A binder to this site on the bacterial divalent-cation tolerance protein CutA faces a mixed chemical surface. Aliphatic and aromatic side chains lie among charged groups and exposed backbone, spread over helices, strands and loops. The nanobody must cover the nonpolar patches while finding partners for the polar groups it takes away from water.

Target sequence: MTDFRVCLVTLPDREIARKIAENIVSSKLCACANLIPGLESIYTWQGKVETNSEILMVIKTQQACVAALDARIRELHPYSVYEFVVLPVLYGNSDYLKWIKESTS

Starting nanobody: EVQLVESGGGVVQPGGSLRLSCAASGFTSRLDVYYWYRQAAGIERELIASILGDLPPYYADSVKGRFTISRDNSENTMYLQMNSLRAEDTGLYYCVKYNGAGPHPTSDSYVWGQGTLVTVSS

Modelled complex:
């Protein structure tokens, strides 16, 4: 397992997601944040199945940045309960991983 | 329960200025997201500005440089300063707030005001 992480965040719309992504990238809390539209979220809330559109943000960073990244997402995220889920990177090509480290240092 | 009330609309000549207000009642936070939408007759509503916390505001290209969104947290009020108004700015202006209680939006997550009418005509 490498020292690199992928973080998943869901957000209500593209414009909010773009503002947050620009902030965390420019703060060097991550190397990249991909914004993926077309996400349909289906879940039960207060006894009713809800379906809504969201934006998926896929963040590439290193483990050393995760705590600070989470704190910044908490400050900016509009949801009362925000999604911030961290996945390990088992393998990545060396040039890409080097770029992540350089972008977050 | 959060409610939004817009005010400040009216009739103005081209090149004039107006300041719209959006007063929020109920629980609010400086981290809340607020939007201004406008809707001209026969056209889908357009997001023209939004503000999230301390981040730089978003503006649609059609209003950038002419409109300024701001907020006064001590009065729970958001503003839209509209300068250099044009005939195409005529429409109904809505204040909108994201107010979802859970980890994902629901059908009730957005709160809309009733709208304030802006008419730009000579």
């Amino acid at each position: 397992m490498t020292d690199f992480r992928v973080c998943l965040v869901t957000l209500p719309d593209r414009e909010i997601a773009r503002k947050i992504a620009e902030n965390i990238v420019s703060s060097k809390l991550c190397a990249c944040a991909n914004l993926i539209p077309g996400l349909e979220s289906i879940y039960t809330w207060q006894g009713k199945v809800e379906t809504n559109s969201e934006i998926l943000m896929v963040i590439k960073t290193q483990q050393a940045c995760v705590a600070a990244l989470d704190a910044r997402i908490r400050e900016l995220h509009p949801y009362s309960v925000y999604e911030f889920v961290v996945l390990p990177v088992l393998y990545g090509n060396s040039d890409y991983l080097k770029w992540i480290k350089e972008s977050t240092s | 329960e959060v409610q939004l009330v817009e005010s400040g609309g009216g009739v103005v000549q081209p090149g004039g200025s107006l300041r719209l207000s959006c007063a929020a009642s109920g629980f609010t936070s400086r981290l809340d997201v607020y939007y201004w939408y406008r809707q001209a007759a026969g056209i889908e509503r357009e997001l023209i500005a939004s503000i999230l916390g301390d981040l730089p505001p978003y503006y649609a290209d059609s209003v950038k440089g002419r409109f300024t969104i701001s907020r006064d947290n001590s009065e729970n009020t958001m503003y839209l300063q509209m300068n250099s108004l044009r005939a195409e700015d005529t429409g109904l202006y809505y204040c909108v707030k994201y107010n979802g209680a859970g980890p994902h939006p629901t059908s009730d997550s957005y709160v809309w005001g009733q709208g304030t009418l802006v008419t730009v005509s000579s």

All structures and changes in binding described here are predictions, not measurements. Residues are numbered sequentially along each chain, without an antibody numbering scheme. Each variant is made from, and compared with, the incumbent, the best design so far.

## Variant 1: G100W

G100W, in CDR3, leaves predicted affinity about the same. Glycine only grazes target S80, whereas tryptophan lies against target W45 and Y79. Other contacts come and go, including a lost backbone hydrogen bond from binder S107 to target E50, so the gains may be offset. The starting design remains the incumbent.

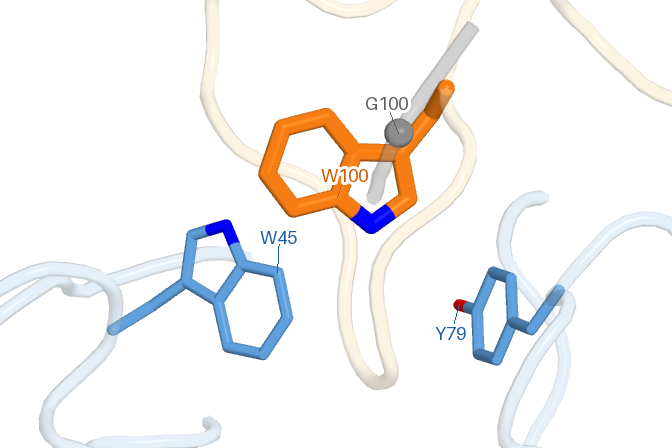
G100W beside target W45 and Y79, with the old side chain gray, the new one orange and target residues blue. These views use one predicted model apiece and draw its polar contacts as dashes; the text follows the consensus of the predictions, so the two can differ.

## Variant 2: P103R+H104F

The CDR3 pair P103R+H104F is predicted to bind worse. In the incumbent, P103 rests on target W45 and V81, while H104 hydrogen-bonds to target E54 and, through its backbone, Y43. The variant has no reliable bound structure. Phenylalanine cannot replace histidine's bond to the carboxylate, although either substitution could be responsible.

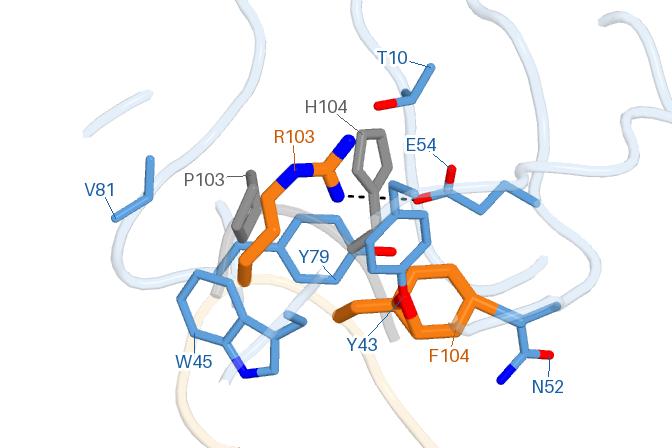
P103R+H104F near target Y43, W45, E54 and V81.

## Variant 3: P56N

P56N, in CDR2, is expected to reduce affinity. Proline makes only glancing contact with target K19, and the variant's placement is uncertain, so contacts do not explain the result. The ring may help hold the loop in shape.

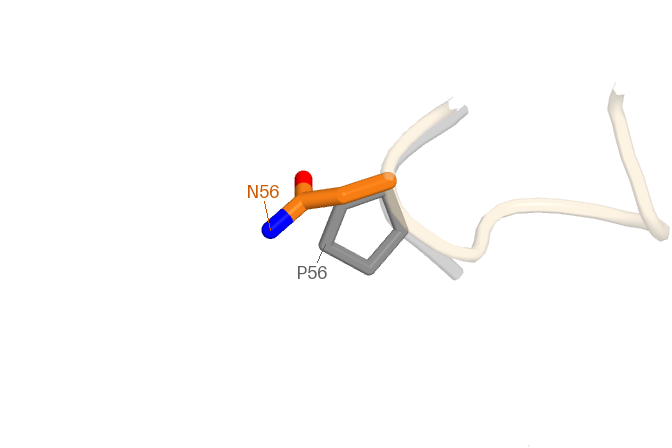
P56N, with no target residue close enough to be drawn.

## Variant 4: L55M+Y98V

Predicted affinity is lower with L55M+Y98V. L55 in CDR2 fits against target K19, N23 and L76, and Y98 in CDR3 covers target P78 and Y79. The new contacts are unresolved. Valine may be too short to replace the ring, or flexible methionine may fit less well than leucine.

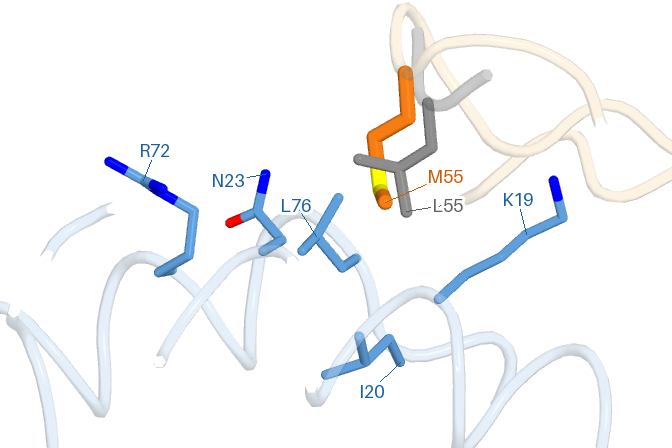
L55M among target K19, I20, N23 and L76.

## Variant 5: Y98F+P105D

Y98F+P105D, both in CDR3, is predicted to bind better and becomes the incumbent. Phenylalanine keeps tyrosine's contacts with target P78 and Y79 and adds P12, suggesting that this proline-rich patch suits a nonpolar ring. Aspartate retains the backbone hydrogen bonds to target Y43 and N52 and adds others to E54 and Y79. Elsewhere, binder R30 gains bonds to the backbone of target R74 and H77. Neither substitution can be credited alone.

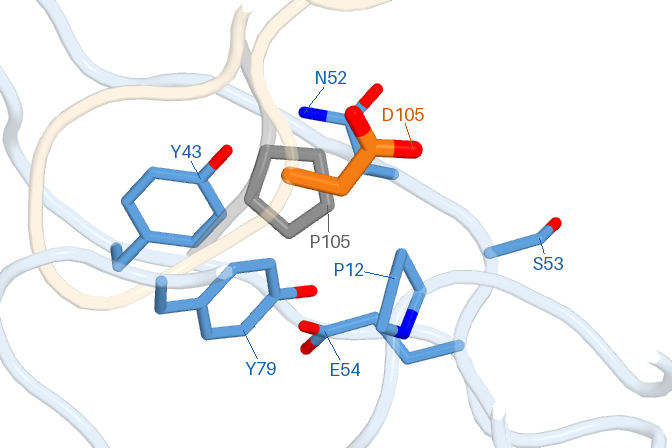
P105D beside target P12, Y43, N52, E54 and Y79.

## Variant 6: P103F+Y110F

A large drop in predicted affinity follows P103F+Y110F in CDR3. The incumbent's P103 contacts target W45 and V81, and its Y110 hydrogen-bonds to target D13. No dependable arrangement emerges for the variant, but losing proline's rigidity, tyrosine's hydroxyl or both could account for the drop.

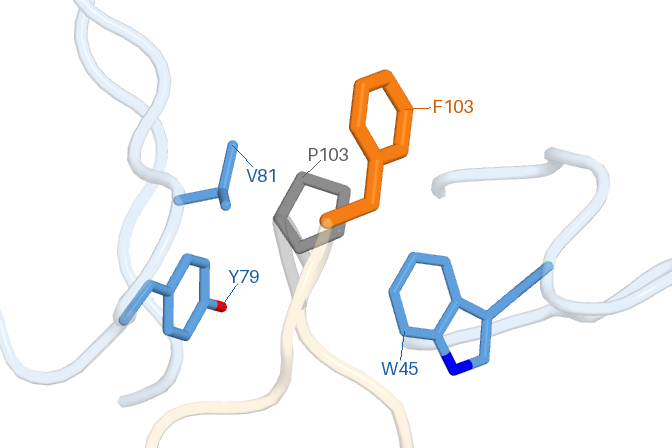
P103F near target W45, Y79 and V81.

## Variant 7: L31F+F98M

L31F+F98M is predicted to bind far worse. L31 in CDR1 touches target L76, while F98 in CDR3 sits among target P12, P78 and Y79. With the variant's geometry uncertain, crowding at position 31 and loss of the flat ring at 98 are both plausible causes.

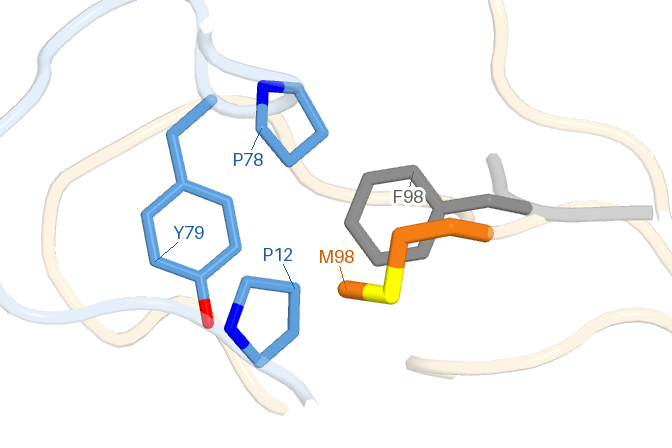
F98M beside target P12, P78 and Y79.

## Variant 8: Y35S+Y110N

Combining Y35S in CDR1 with Y110N in CDR3 is expected to reduce affinity sharply. Both tyrosines hydrogen-bond to target D13. Their replacements are polar but probably too short to reach the carboxylate, though the modelled complex is too uncertain to confirm this.

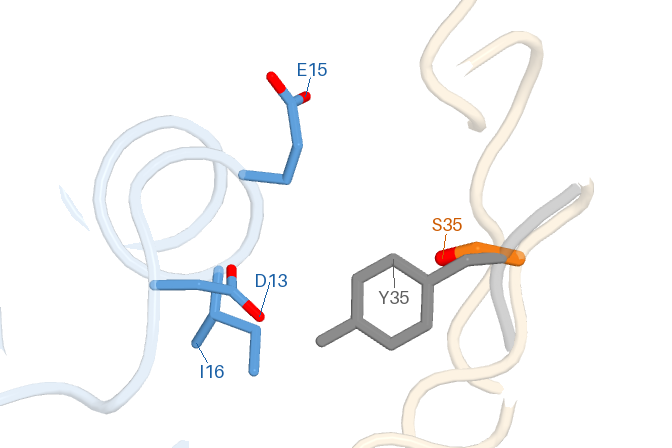
Y35S, overlaid on the incumbent's pose, near target D13, E15 and I16.

## Variant 9: I51Y

With I51Y in CDR2, predicted affinity is lower. Isoleucine merely brushes target K19, and the variant cannot be placed reliably, so the contacts offer little explanation. Tyrosine may disturb the nanobody's own packing beneath the loop.

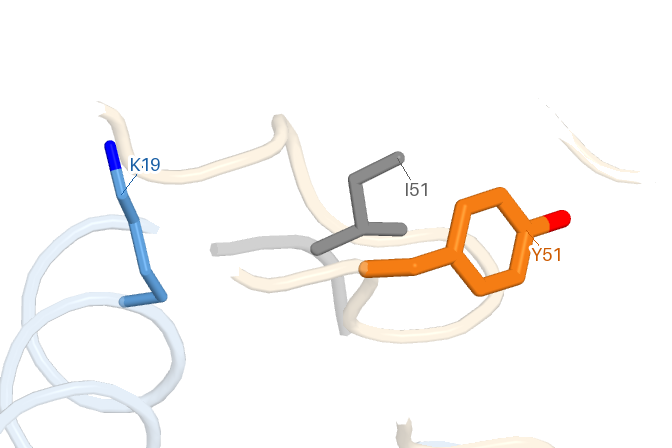
I51Y near target K19.

## Variant 10: R30P

R30P, in CDR1, is predicted to bind much worse. Arginine hydrogen-bonds to the backbone of target R74 and H77, where a helix ends and carbonyl groups can welcome a cationic donor. Although the new structure is in doubt, proline has no such donor and may also distort the loop.

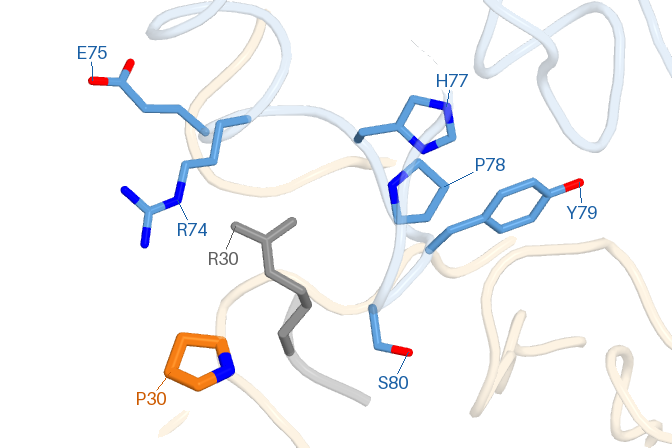
R30P, overlaid on the incumbent's pose, near target R74, H77 and Y79.

## Variant 11: G100S+D105P

G100S+D105P, in CDR3, is expected to enhance affinity greatly and is carried forward. Where glycine scarcely meets target P78, S100 lies against Y79 and makes backbone-to-backbone hydrogen bonds with P78 and S80. The restored P105 keeps the backbone bonds to target Y43 and N52, and removes a negative charge beside target E54.

Backbone pairing and relief of repulsion may both contribute, despite the loss of binder R30's bonds. The new incumbent differs from the start only by Y98F+G100S.

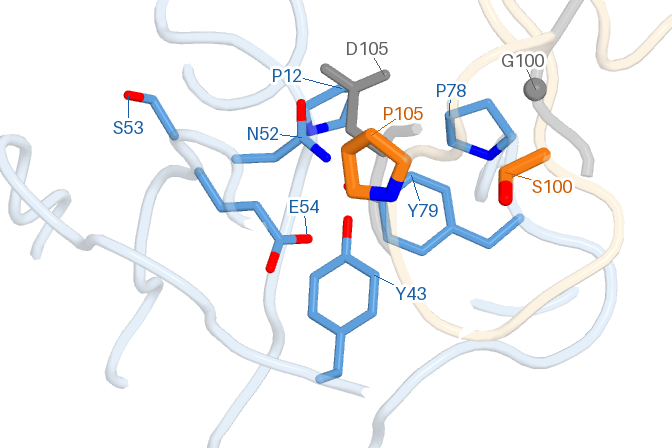
G100S+D105P among target Y43, N52, E54, P78 and Y79.

## Variant 12: V33Y+S100M

Predicted affinity falls with V33Y+S100M. In CDR1, tyrosine preserves valine's contacts with target I16 and P78 and adds a hydrogen bond to the L76 backbone. In CDR3, methionine still touches target Y79 but lacks serine's backbone bonds to P78 and S80. That loss may outweigh the gain, or the larger ring may shift the fit.

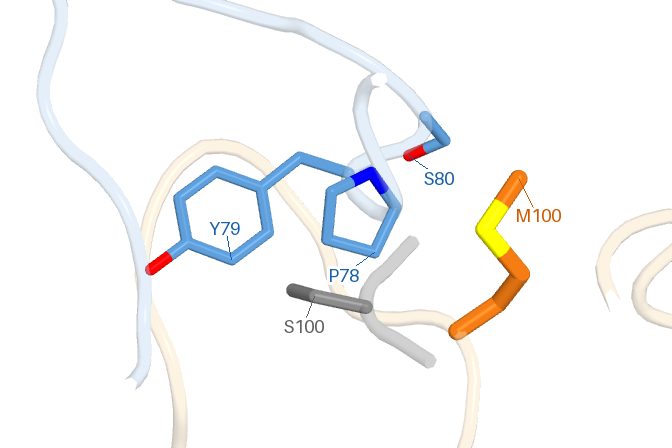
S100M beside target P78, Y79 and S80.

## Variant 13: P103S+T106L

The CDR3 pair P103S+T106L is predicted to bind far worse. In the incumbent, P103 meets target V81 and T106 meets target W45; their replacements cannot be located with confidence. Every replacement of P103 so far accompanies a predicted loss, suggesting a role in loop shape, but none is made alone.

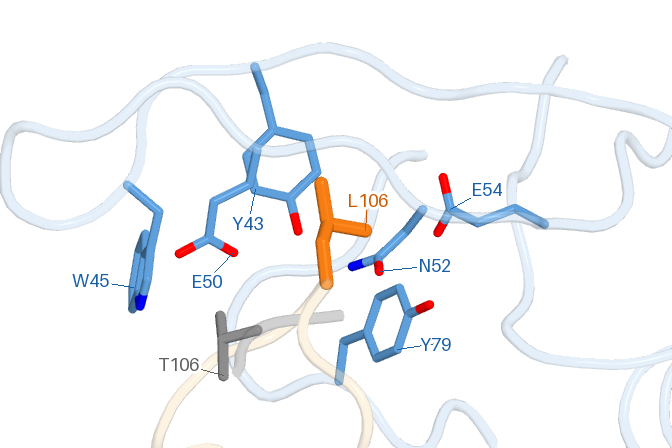
T106L near target Y43, W45, E50 and N52.

## Variant 14: V33W+Y35F

V33W+Y35F, in CDR1, gives much lower predicted affinity. Tryptophan keeps valine's contacts with target I16 and P78 and reaches D13. Phenylalanine, lacking the hydroxyl that bonds to D13, has no persistent target contact. A carboxylate left beside a bulky ring with one donor fewer could be costly, though the two effects are not separated.

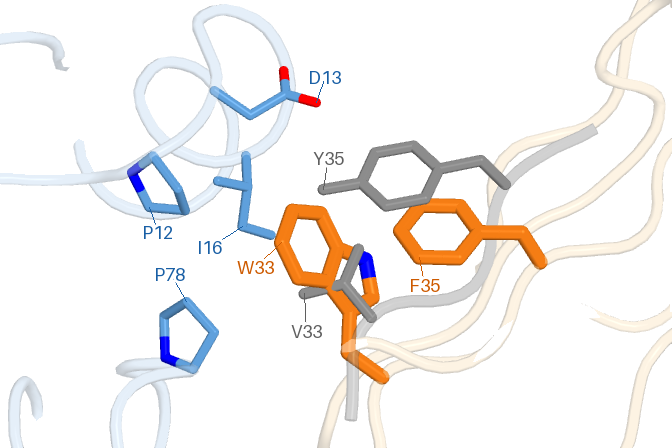
V33W+Y35F beside target P12, D13, I16 and P78.

## Variant 15: L31V+Y58S

L31V+Y58S is predicted to bind better and replaces the incumbent. In CDR1, valine touches target H77 as well as L76. In CDR2, tyrosine's packing against target E15 gives way to a serine hydrogen bond with K19. Binder R30 again engages the target backbone, now at R74, H77 and Y79, while S100 loses its bond to target P78. The smaller side chains may let the loops settle differently, and the credit belongs to the pair.

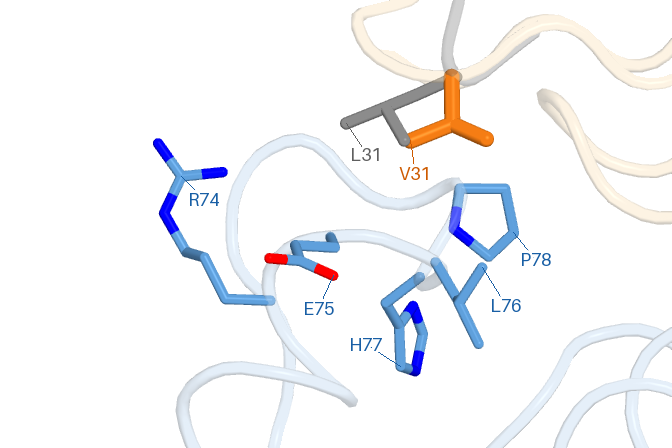
L31V beside target L76, H77 and P78.

## Variant 16: G53N

Predicted affinity is higher with G53N in CDR2, and the substitution is kept. Glycine makes no lasting target contact, whereas asparagine hydrogen-bonds to the backbone of target E75. Its amide probably satisfies an exposed carbonyl near the helix end. Binder V31 and L55 also gain contacts with target P78 and N23, respectively.

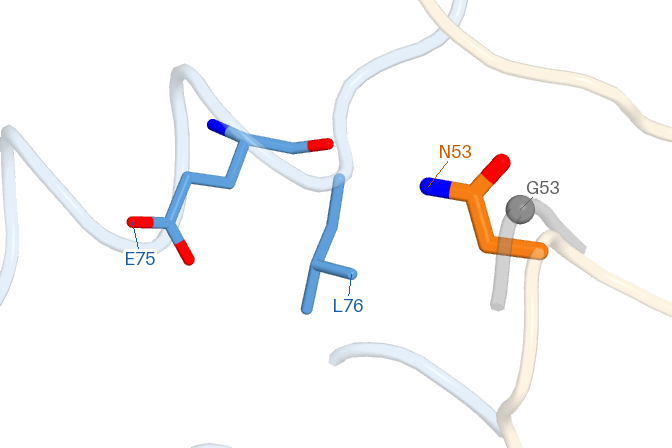
G53N beside target E75 and L76.

## What the site favors

The best design carries L31V+G53N+Y58S+Y98F+G100S and is predicted to bind far better than the start, with a confidently modelled interface.

Final nanobody: EVQLVESGGGVVQPGGSLRLSCAASGFTSRVDVYYWYRQAAGIERELIASILNDLPPSYADSVKGRFTISRDNSENTMYLQMNSLRAEDTGLYYCVKFNSAGPHPTSDSYVWGQGTLVTVSS

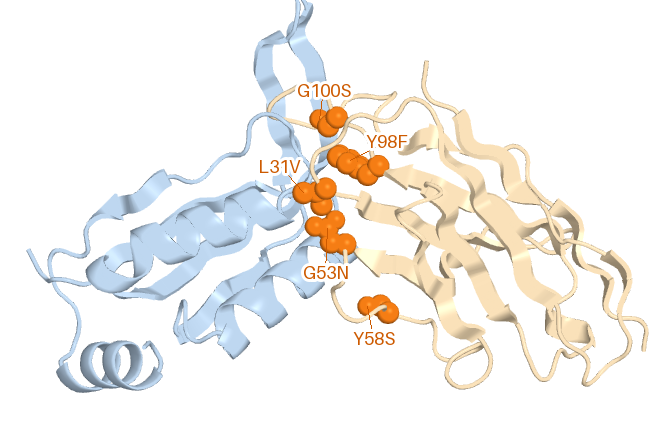
The final complex, with CutA pale blue, the nanobody pale orange and side chains that differ from the start as orange spheres.

The predictions favor compact nonpolar side chains at binder positions 31 and 33, leucines at 52 and 55 against the target helices, and an aromatic ring at 98 against target P12, P78 and Y79. In CDR3 they favor serine at 100, nearby backbone bonds to target S80, and the P103, H104 and P105 segment across target Y43, W45, N52 and E54.

Around this packing, they favor well-placed polar groups: binder R30 and N53 for the target backbone near the helix end, the Y35 and Y110 hydroxyls for target D13, and S50 and S58 for target K19.

They argue against removing the donors at binder positions 30, 35, 104 and 110, replacing P56 or P103, exchanging the ring at 98 for an aliphatic chain, or placing aromatics at 31, 33 or 51. Much of this evidence comes from paired substitutions, but overall, predicted affinity depends more on loop shape and satisfied polar groups than on added bulk.